Scientist: The target is an alpha/beta hydrolase family protein from Eubacteriales: MLFQTYGDRRNPAVLFFHAMGVTGASSEPIARYLQDRYFCILPTSTVYCEGQKYVSKADEVRQVEEYLKSQGVERLELVAASSIGADLAMAFLTGTKLPFIRK

The starting antibody Fv, numbered sequentially along each chain, is: VH: EVQLVQSGAEVKKPGSSVKVSCKASGGSIYKYYISWVRQAPGQGLEWMGGISLIFEWTNYAQKFQGRVTITADESTSTAYMELSSLRSEDTAVYYCARASLRDLALAIWGQGTLVTVSS VL: NFMLTQPHSVSESPGKTVTISCTRSSGIPIIFYVYWYQQRPGSAPTTVIYRNDKRPSGVPDRFSGSIDSSSNSASLTISGLKTEDEADYYCQSIDYINLHFVFGGGTKLTVL

Structure prediction before any mutation:
């Protein structure tokens, strides 16, 4: 899974799940608008990553959780999603051990 | 060469249901989006919904929400569209089409299935 | 969802150039990708343009597509028009919020 980020890592974190047919980069305009106040995290599903293999929705969630831990992210201010990204976001929110900060 | 082969034409009564099949010959459906599009006689193309098996995700046009069910079977490389509570205005040719997840272009179309709804 | 508007019909002589327009109704600024389909009578549609300006393998280079983001519009241009180009042409775009496919009403191209 590939991750694009915008903003200072110490700011409140926001997470974006992209739609089918696009990548994490589709949220770049919003992320650039927010980057002065937020740490914006834009994952791209393994389906759209060269040399990576999609395994399952649960595996995609695990990769996101591992990345958040690696970046010291202990809470999320916002989770934004569309189409298949909303389905992945719901799996993330129901399966994550991270505290819910904002819905 | 990949082909989408659909089930044959059907004549249905109002209030019944129809289930159209779409088999991918010479290819797979697992890593693709299968879309269903209909065309009433003399009319344009109308999108109904679709399915992605790899994402385990289906979606429907608002007009058909609650009446359409789209399923697929990876083992037979076959997608299905079922439309319930049929009315005369559901008389149309029903197409399946396969899209790559990268570009969502409906690059391969089935031959179409005529469904006639008459009393 | 938005709507896509096309002219009902266009006509032009063989060897000339025709342009078919596709206008998205007003709405929230979102990704605008347009697809074009050709449908001859009695046949299934075939894709002639995807993602605004790209041609599938086997589609002649006299078919071209473009978008104009400032006017929320797309165009299919067919140069060197042939009698075999006489068909219905549909534009299509995607509402990425719900992944809804939206088709235009179609344009009948007549080649004299």
């Amino acid at each position: 899974m590939l991750f694009q980020t915008y903003g200072d890592r110490r700011n409140p974190a926001v997470l974006f799940f992209h739609a089918m047919g696009v990548t994490g980069a589709s949220s770049e305009p919003i992320a650039r608008y927010l980057q002065d106040r937020y740490f914006c995290i834009l994952p791209t599903s393994t389906v759209y990553c060269e040399g990576q293999k999609y395994v399952s929705k649960a595996d995609e969630v695990r990769q996101v959780e591992e990345y958040l831990k690696s970046q010291g992210v202990e809470r999320l201010e916002l989770v934004a999603a569309s189409s298949i990204g909303a389905d992945l976001a719901m799996a993330f929110l129901t399966g994550t051990k991270l505290p819910f900060i904002r819905k | 060469e990949v082909q989408l082969v659909q089930s044959g034409a059907e004549v249905k009564k109002p209030g019944s249901s129809v289930k159209v099949s779409c088999k991918a010959s010479g290819g797979s459906i697992y890593k693709y989006y299968i879309s269903w599009v209909r065309q009433a006689p003399g009319q344009g193309l109308e999108w109904m919904g679709g399915i992605s098996l790899i994402f385990e995700w289906t979606n429907y046009a608002q007009k058909f929400q609650g009446r359409v069910t789209i399923t697929a079977d990876e083992s037979t490389s076959t997608a299905y569209m079922e439309l319930s509570s049929l009315r005369s205005e559901d008389t149309a040719v029903y197409y399946c089409a396969r899209a790559s997840l990268r570009d969502l272009a409906l690059a391969i179309w089935g031959q179409g299935t005529l469904v006639t709804v008459s009393s | 969802n938005f709507m896509l508007t096309q002219p009902h019909s266009v006509s032009e002589s063989p060897g000339k150039t025709v342009t078919i327009s596709c206008t998205r109704s007003s709405g929230i600024p979102i990704i605008f990708y347009v697809y074009w389909y050709q449908q001859r009578p009695g046949s299934a549609p075939t894709t002639v343009i995807y993602r605004n300006d790209k041609r599938p393998s086997g589609v002649p280079d006299r078919f071209s597509g473009s978008i104009d983001s400032s006017s929320n519009s797309a165009s299919l241009t067919i140069s060197g028009l042939k009698t075999e180009d006489e068909a219905d042409y549909y534009c299509q775009s995607i509402d990425y919020i719900n992944l809804h496919f939206v088709f235009g009403g179609g344009t009948k191209l007549t080649v004299l």

Colleague: All structures and binding effects here are model predictions, not experimental findings.

Scientist: Briefly, with H: and L: marking the antibody's heavy and light chains and target residues left unprefixed: H:R102E+H:L104P and binding?

Colleague: Impairs it severely, in the prediction. In the parent's CDR-H3, H:L104 rests against M20 and G21, while H:R102 only grazes the target. The variant cannot be placed reliably. Proline may distort the loop, or the charge reversal may be unwelcome. The parent stays.

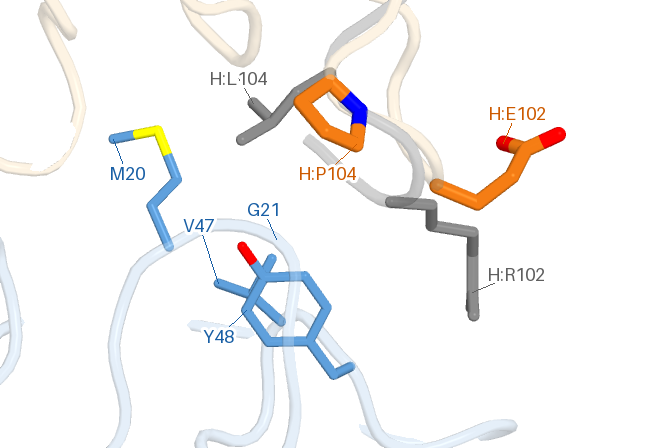
H:R102E+H:L104P laid onto the parent's pose, with old side chains gray, new ones orange, and target M20, G21, V47 and Y48 blue. In every panel, a dashed line is a polar contact in that particular model; the text follows the consensus of the predictions, so the two can differ.

Scientist: Before I put H:W57Y+H:A99S+H:S100T+L:Y96N on the order sheet, tell me: does it hurt binding?

Colleague: Yes, predicted binding suffers, so it is dropped. Tyrosine at H:57 keeps the tryptophan's contacts with S83 and I84 but loses M20 and D87. Asparagine at L:96 gives up the ring's packing against A19 and V22. H:99 and H:100 have no lasting contact either way. The lost packing probably matters, even though H:L101 gains V47.

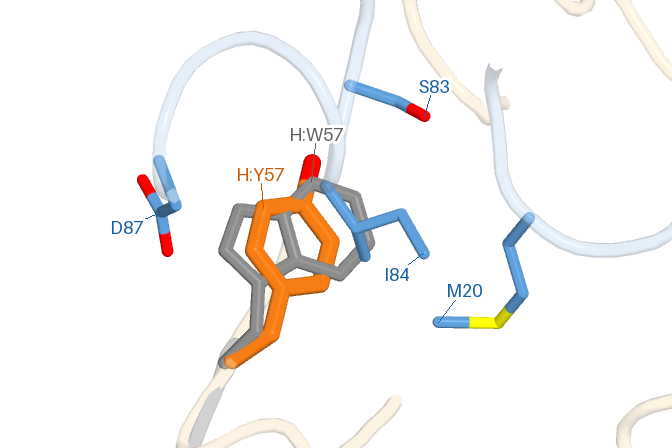
H:W57Y beside target M20, S83, I84 and D87.

Scientist: Is binding better after L:L99N, or not?

Colleague: Not better; it is predicted to be about unchanged. In CDR-L3, asparagine keeps the leucine's packing against M20, adds S83, and hydrogen-bonds to both S83 and the M20 backbone. However, H:F55 loses M20 and Y48, and H:W57 loses S83, which may cancel the gain. The parent stays.

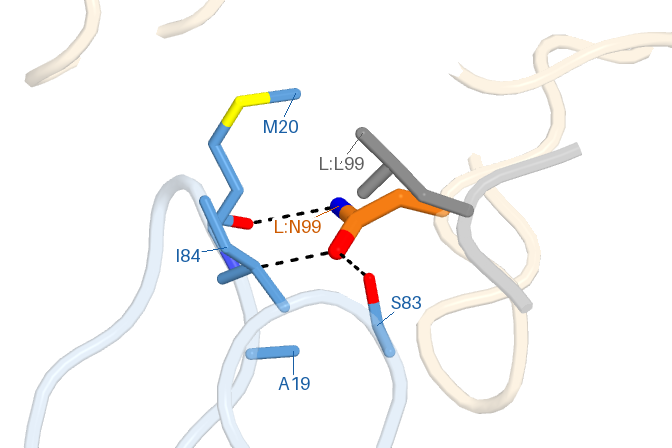
L:L99N with target A19, M20, S83 and I84.

Scientist: I was wondering whether H:I29L+L:N98D makes this a weaker binder.

Colleague: Not weaker; predicted to be stronger, in fact, and it becomes the parent. The contacts don't explain why: H:29 in CDR-H1 has no stable contact before or after, and L:98 merely brushes S83 in both forms.

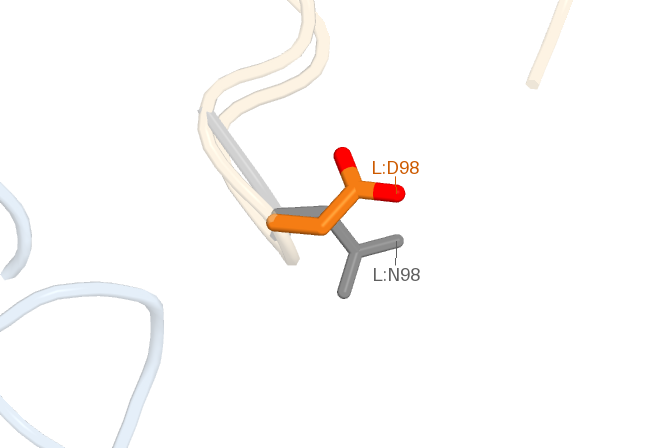
L:N98D, with no target residue near enough to draw.

Scientist: Briefly: L:L99N on this new parent, and binding?

Colleague: Improves it, in the model, and it is carried forward. Where leucine only touched M20, asparagine again lies against M20 and S83 and hydrogen-bonds to both, this time without accompanying losses elsewhere. An amide can satisfy polar groups that leucine cannot, but the benefit seems to depend on the surrounding sequence.

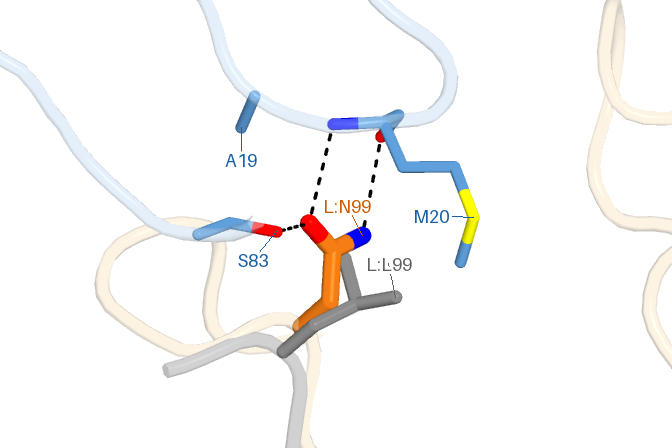
L:L99N with target A19, M20 and S83.

Scientist: Before I order H:Y33R+H:L101I+L:I30V+L:I31F, does it hurt binding?

Colleague: Yes, binding is expected to suffer, and the parent stands. Isoleucine at H:101 keeps the backbone hydrogen bond to Y48 but trades packing against M20 and Y48 for V47. H:33 still meets M20, now putting a charge beside a nonpolar side chain. Either could outweigh the gains: L:F31 settles against V22 and S26, and H:R102 bonds to the V47 backbone. L:30 stays out of steady contact.

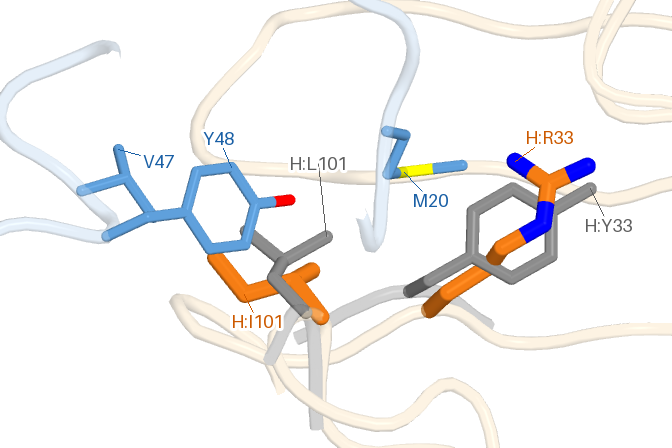
H:Y33R+H:L101I near target M20, V47 and Y48.

Scientist: Is binding better after H:L104T+L:R51N, or not?

Colleague: Not. It's predicted to be far worse, so neither is kept. The smaller, more polar threonine retains G21 but loses M20. In CDR-L2, the long arginine reached the G21 backbone with a hydrogen bond, whereas asparagine makes no lasting contact. This target loop looks important, though the step cannot separate the two losses.

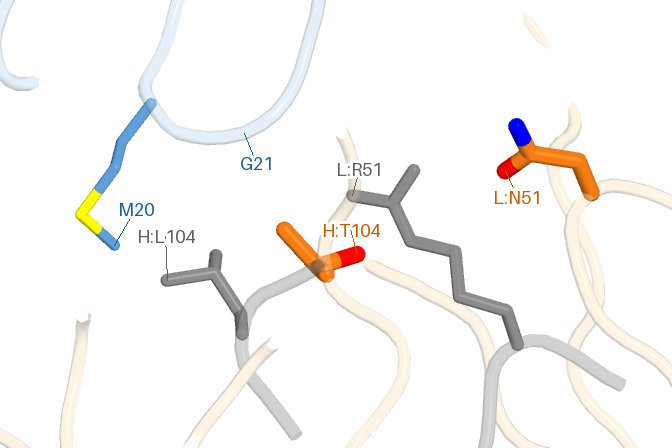
H:L104T+L:R51N around target M20 and G21.

Scientist: Might you tell me if H:F55V makes this a weaker binder?

Colleague: Yes, a weaker binder by prediction, and it is set aside. This CDR-H2 phenylalanine spans V47, Y48, Y54 and I84. Valine reaches only Y54 and I84, and H:L101 also loses its packing against Y48. Valine is probably too small for this hydrophobic patch.

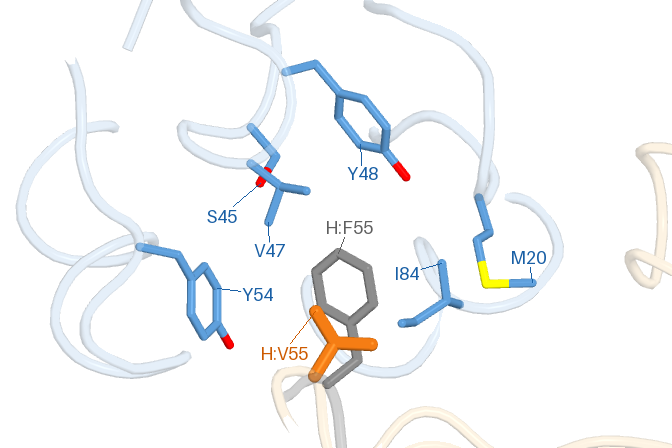
H:F55V among target V47, Y48, Y54 and I84.

Scientist: Briefly: H:I54V+H:F55L and binding?

Colleague: Impairs it, as computed, so the parent remains. H:54 still touches Y54. Leucine at H:55 holds Y54 and I84 and adds M20, but lets go of V47 and Y48. H:L101 again loses its Y48 packing, while L:I30 picks up P29. Together with the previous step, this suggests that an aromatic ring fits best at H:55.

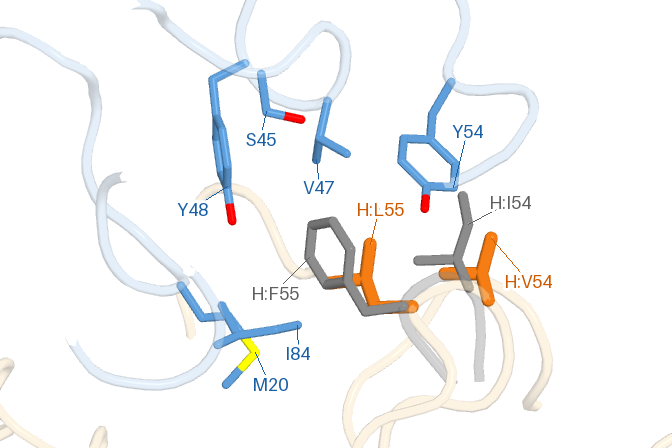
H:I54V+H:F55L among target M20, V47, Y48, Y54 and I84.

Scientist: Before H:Y33E+H:L101Y+H:R102K+H:L104P goes on the order sheet, does it hurt binding?

Colleague: Yes, predicted binding suffers badly, and it is discarded. H:Y33, H:L101 and H:L104 all press against M20 in the parent, and this step replaces them together. No trustworthy pose emerges, so the new contacts are unknown. Both variants with H:L104P behave this way, making proline a suspect, though neither isolates it.

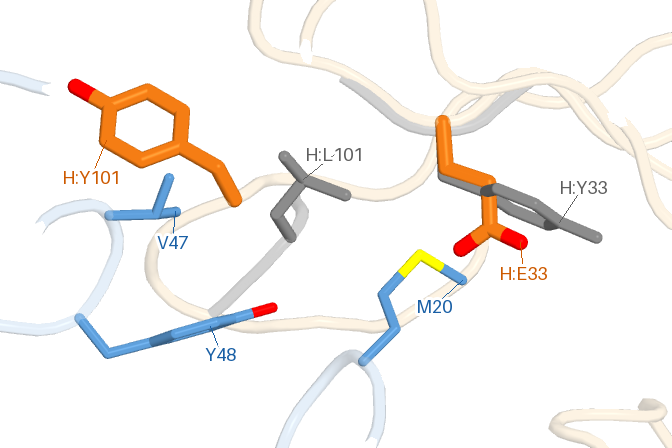
H:Y33E+H:L101Y laid onto the parent's pose, with target M20, V47 and Y48.

Scientist: Is binding better after H:S52A+H:W57F+H:R102Q+L:Y96F, or not?

Colleague: Better, yes, in the prediction, and this becomes the parent. Where arginine only skimmed the target, H:Q102 hydrogen-bonds to the V47 backbone and leans on Y48. H:F57 keeps only I84 of the tryptophan's partners, but neighboring H:E56 gains a salt bridge with K57. L:F96 still covers A19 and V22, so the hydroxyl seems dispensable, and H:52 still just grazes M20. The new polar contacts may explain the gain, but no single substitution can take the credit.

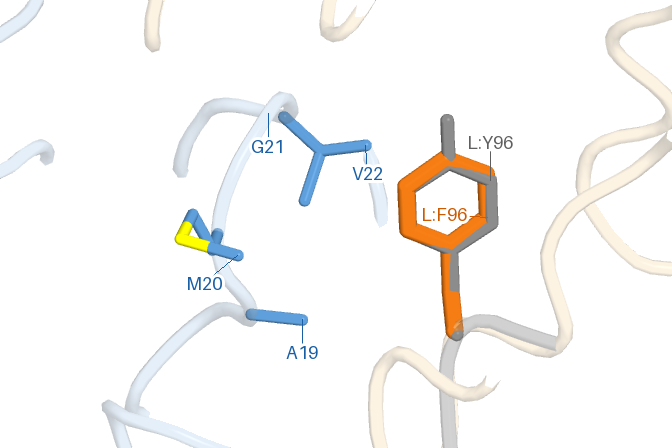
L:Y96F beside target A19, M20, G21 and V22.

Scientist: I was wondering if L:I31F makes this a weaker binder.

Colleague: Not weaker, just about equivalent in the model, so isoleucine stays. In CDR-L1 it touches V22 and S26, while phenylalanine touches only S26. Extra bulk appears to buy nothing here.

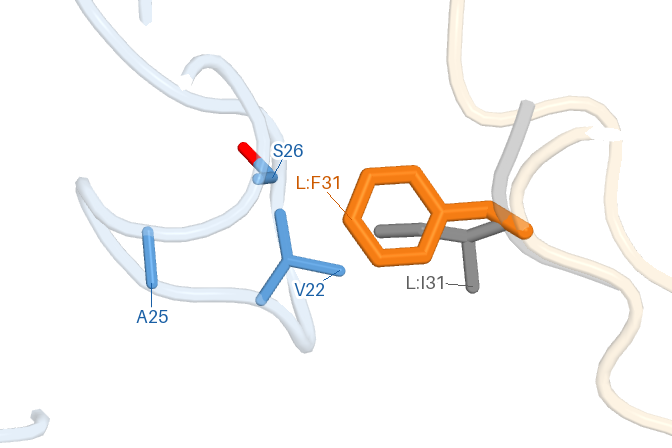
L:I31F with target V22, A25 and S26.

Scientist: Briefly: H:F57I+L:I97Y and binding?

Colleague: Impairs it greatly, by prediction, and it is not kept. The contacts offer no explanation: H:57 still meets I84, and L:97 keeps its backbone-to-backbone hydrogen bond with S83. A branched side chain at H:57 or a bulky ring at L:97 might fit poorly, but that is conjecture.

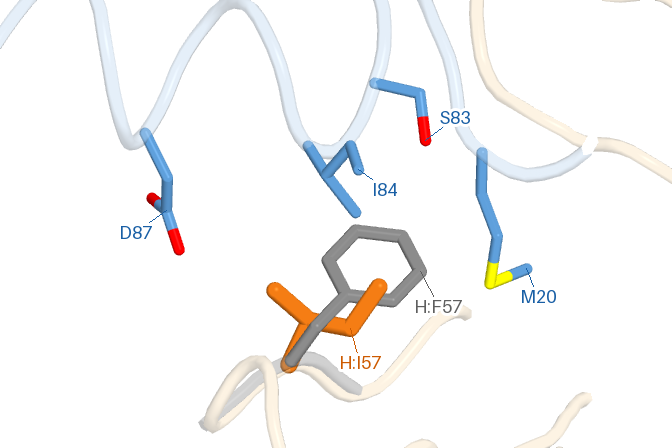
H:F57I near target M20, S83, I84 and D87.

Scientist: Before I order H:F57W+H:L101A, tell me: does it hurt binding?

Colleague: Yes, modelled binding suffers, and the parent is retained. Tryptophan regains S83 and D87 alongside I84, and H:F55 gains Y48, but the salt bridge between H:E56 and K57 disappears. Alanine keeps the backbone bond to Y48 while losing leucine's packing against M20 and V47. Either loss could be responsible.

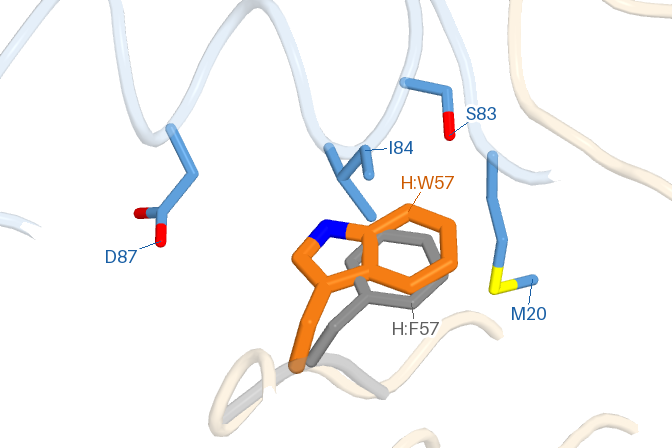
H:F57W near target M20, S83, I84 and D87.

Scientist: Is binding better after L:I31V+L:F96M, or not?

Colleague: Not better; essentially unchanged in the prediction, so the parent stays. Valine loses steady contact with V22 and S26, and methionine keeps V22 but not A19. These positions seem to tolerate some variation among nonpolar side chains.

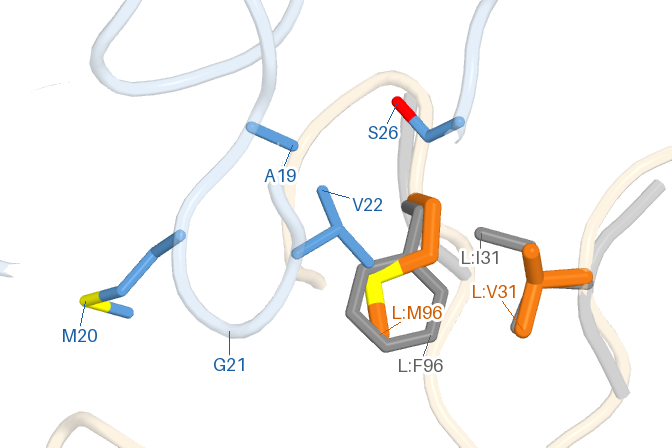
L:I31V+L:F96M with target A19, V22 and S26.

Scientist: Which design comes out best overall?

Colleague: The one carrying H:I29L+H:S52A+H:W57F+H:R102Q+L:Y96F+L:N98D+L:L99N, predicted to bind far better than the start, with a confidently modelled interface: VH: EVQLVQSGAEVKKPGSSVKVSCKASGGSLYKYYISWVRQAPGQGLEWMGGIALIFEFTNYAQKFQGRVTITADESTSTAYMELSSLRSEDTAVYYCARASLQDLALAIWGQGTLVTVSS VL: NFMLTQPHSVSESPGKTVTISCTRSSGIPIIFYVYWYQQRPGSAPTTVIYRNDKRPSGVPDRFSGSIDSSSNSASLTISGLKTEDEADYYCQSIDFIDNHFVFGGGTKLTVL

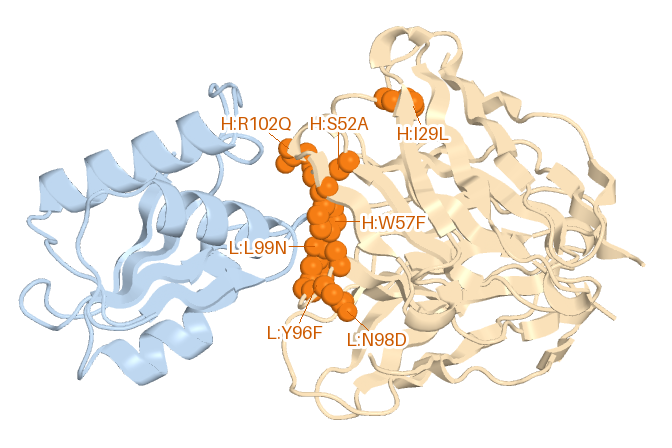
The whole final complex, with the target pale blue, the binder pale orange, and side chains that differ from the start as orange spheres.

Scientist: So what does this target want from a binder?

Colleague: The predictions favor hydrophobic packing around M20, supplied by H:Y33, H:L101 and H:L104, with an aromatic H:F55 bridging M20, V47, Y54 and I84. H:I54 and H:F57 flank that ring, and a sizeable nonpolar side chain at L:96 covers V22.

They also favor polar partners for the target's loop backbone: L:R51 for G21, L:N99 for M20, and H:Q102 for V47. Backbone bonds from H:101 to Y48 and L:97 to S83, plus an acidic H:E56 facing K57, complete the interface.

They argue most directly against shrinking H:F55. From combined substitutions, and so less certainly, they disfavor proline or threonine at H:104, charge at H:33, replacing H:L101, asparagine at L:51 or L:96, and H:F57I paired with L:I97Y.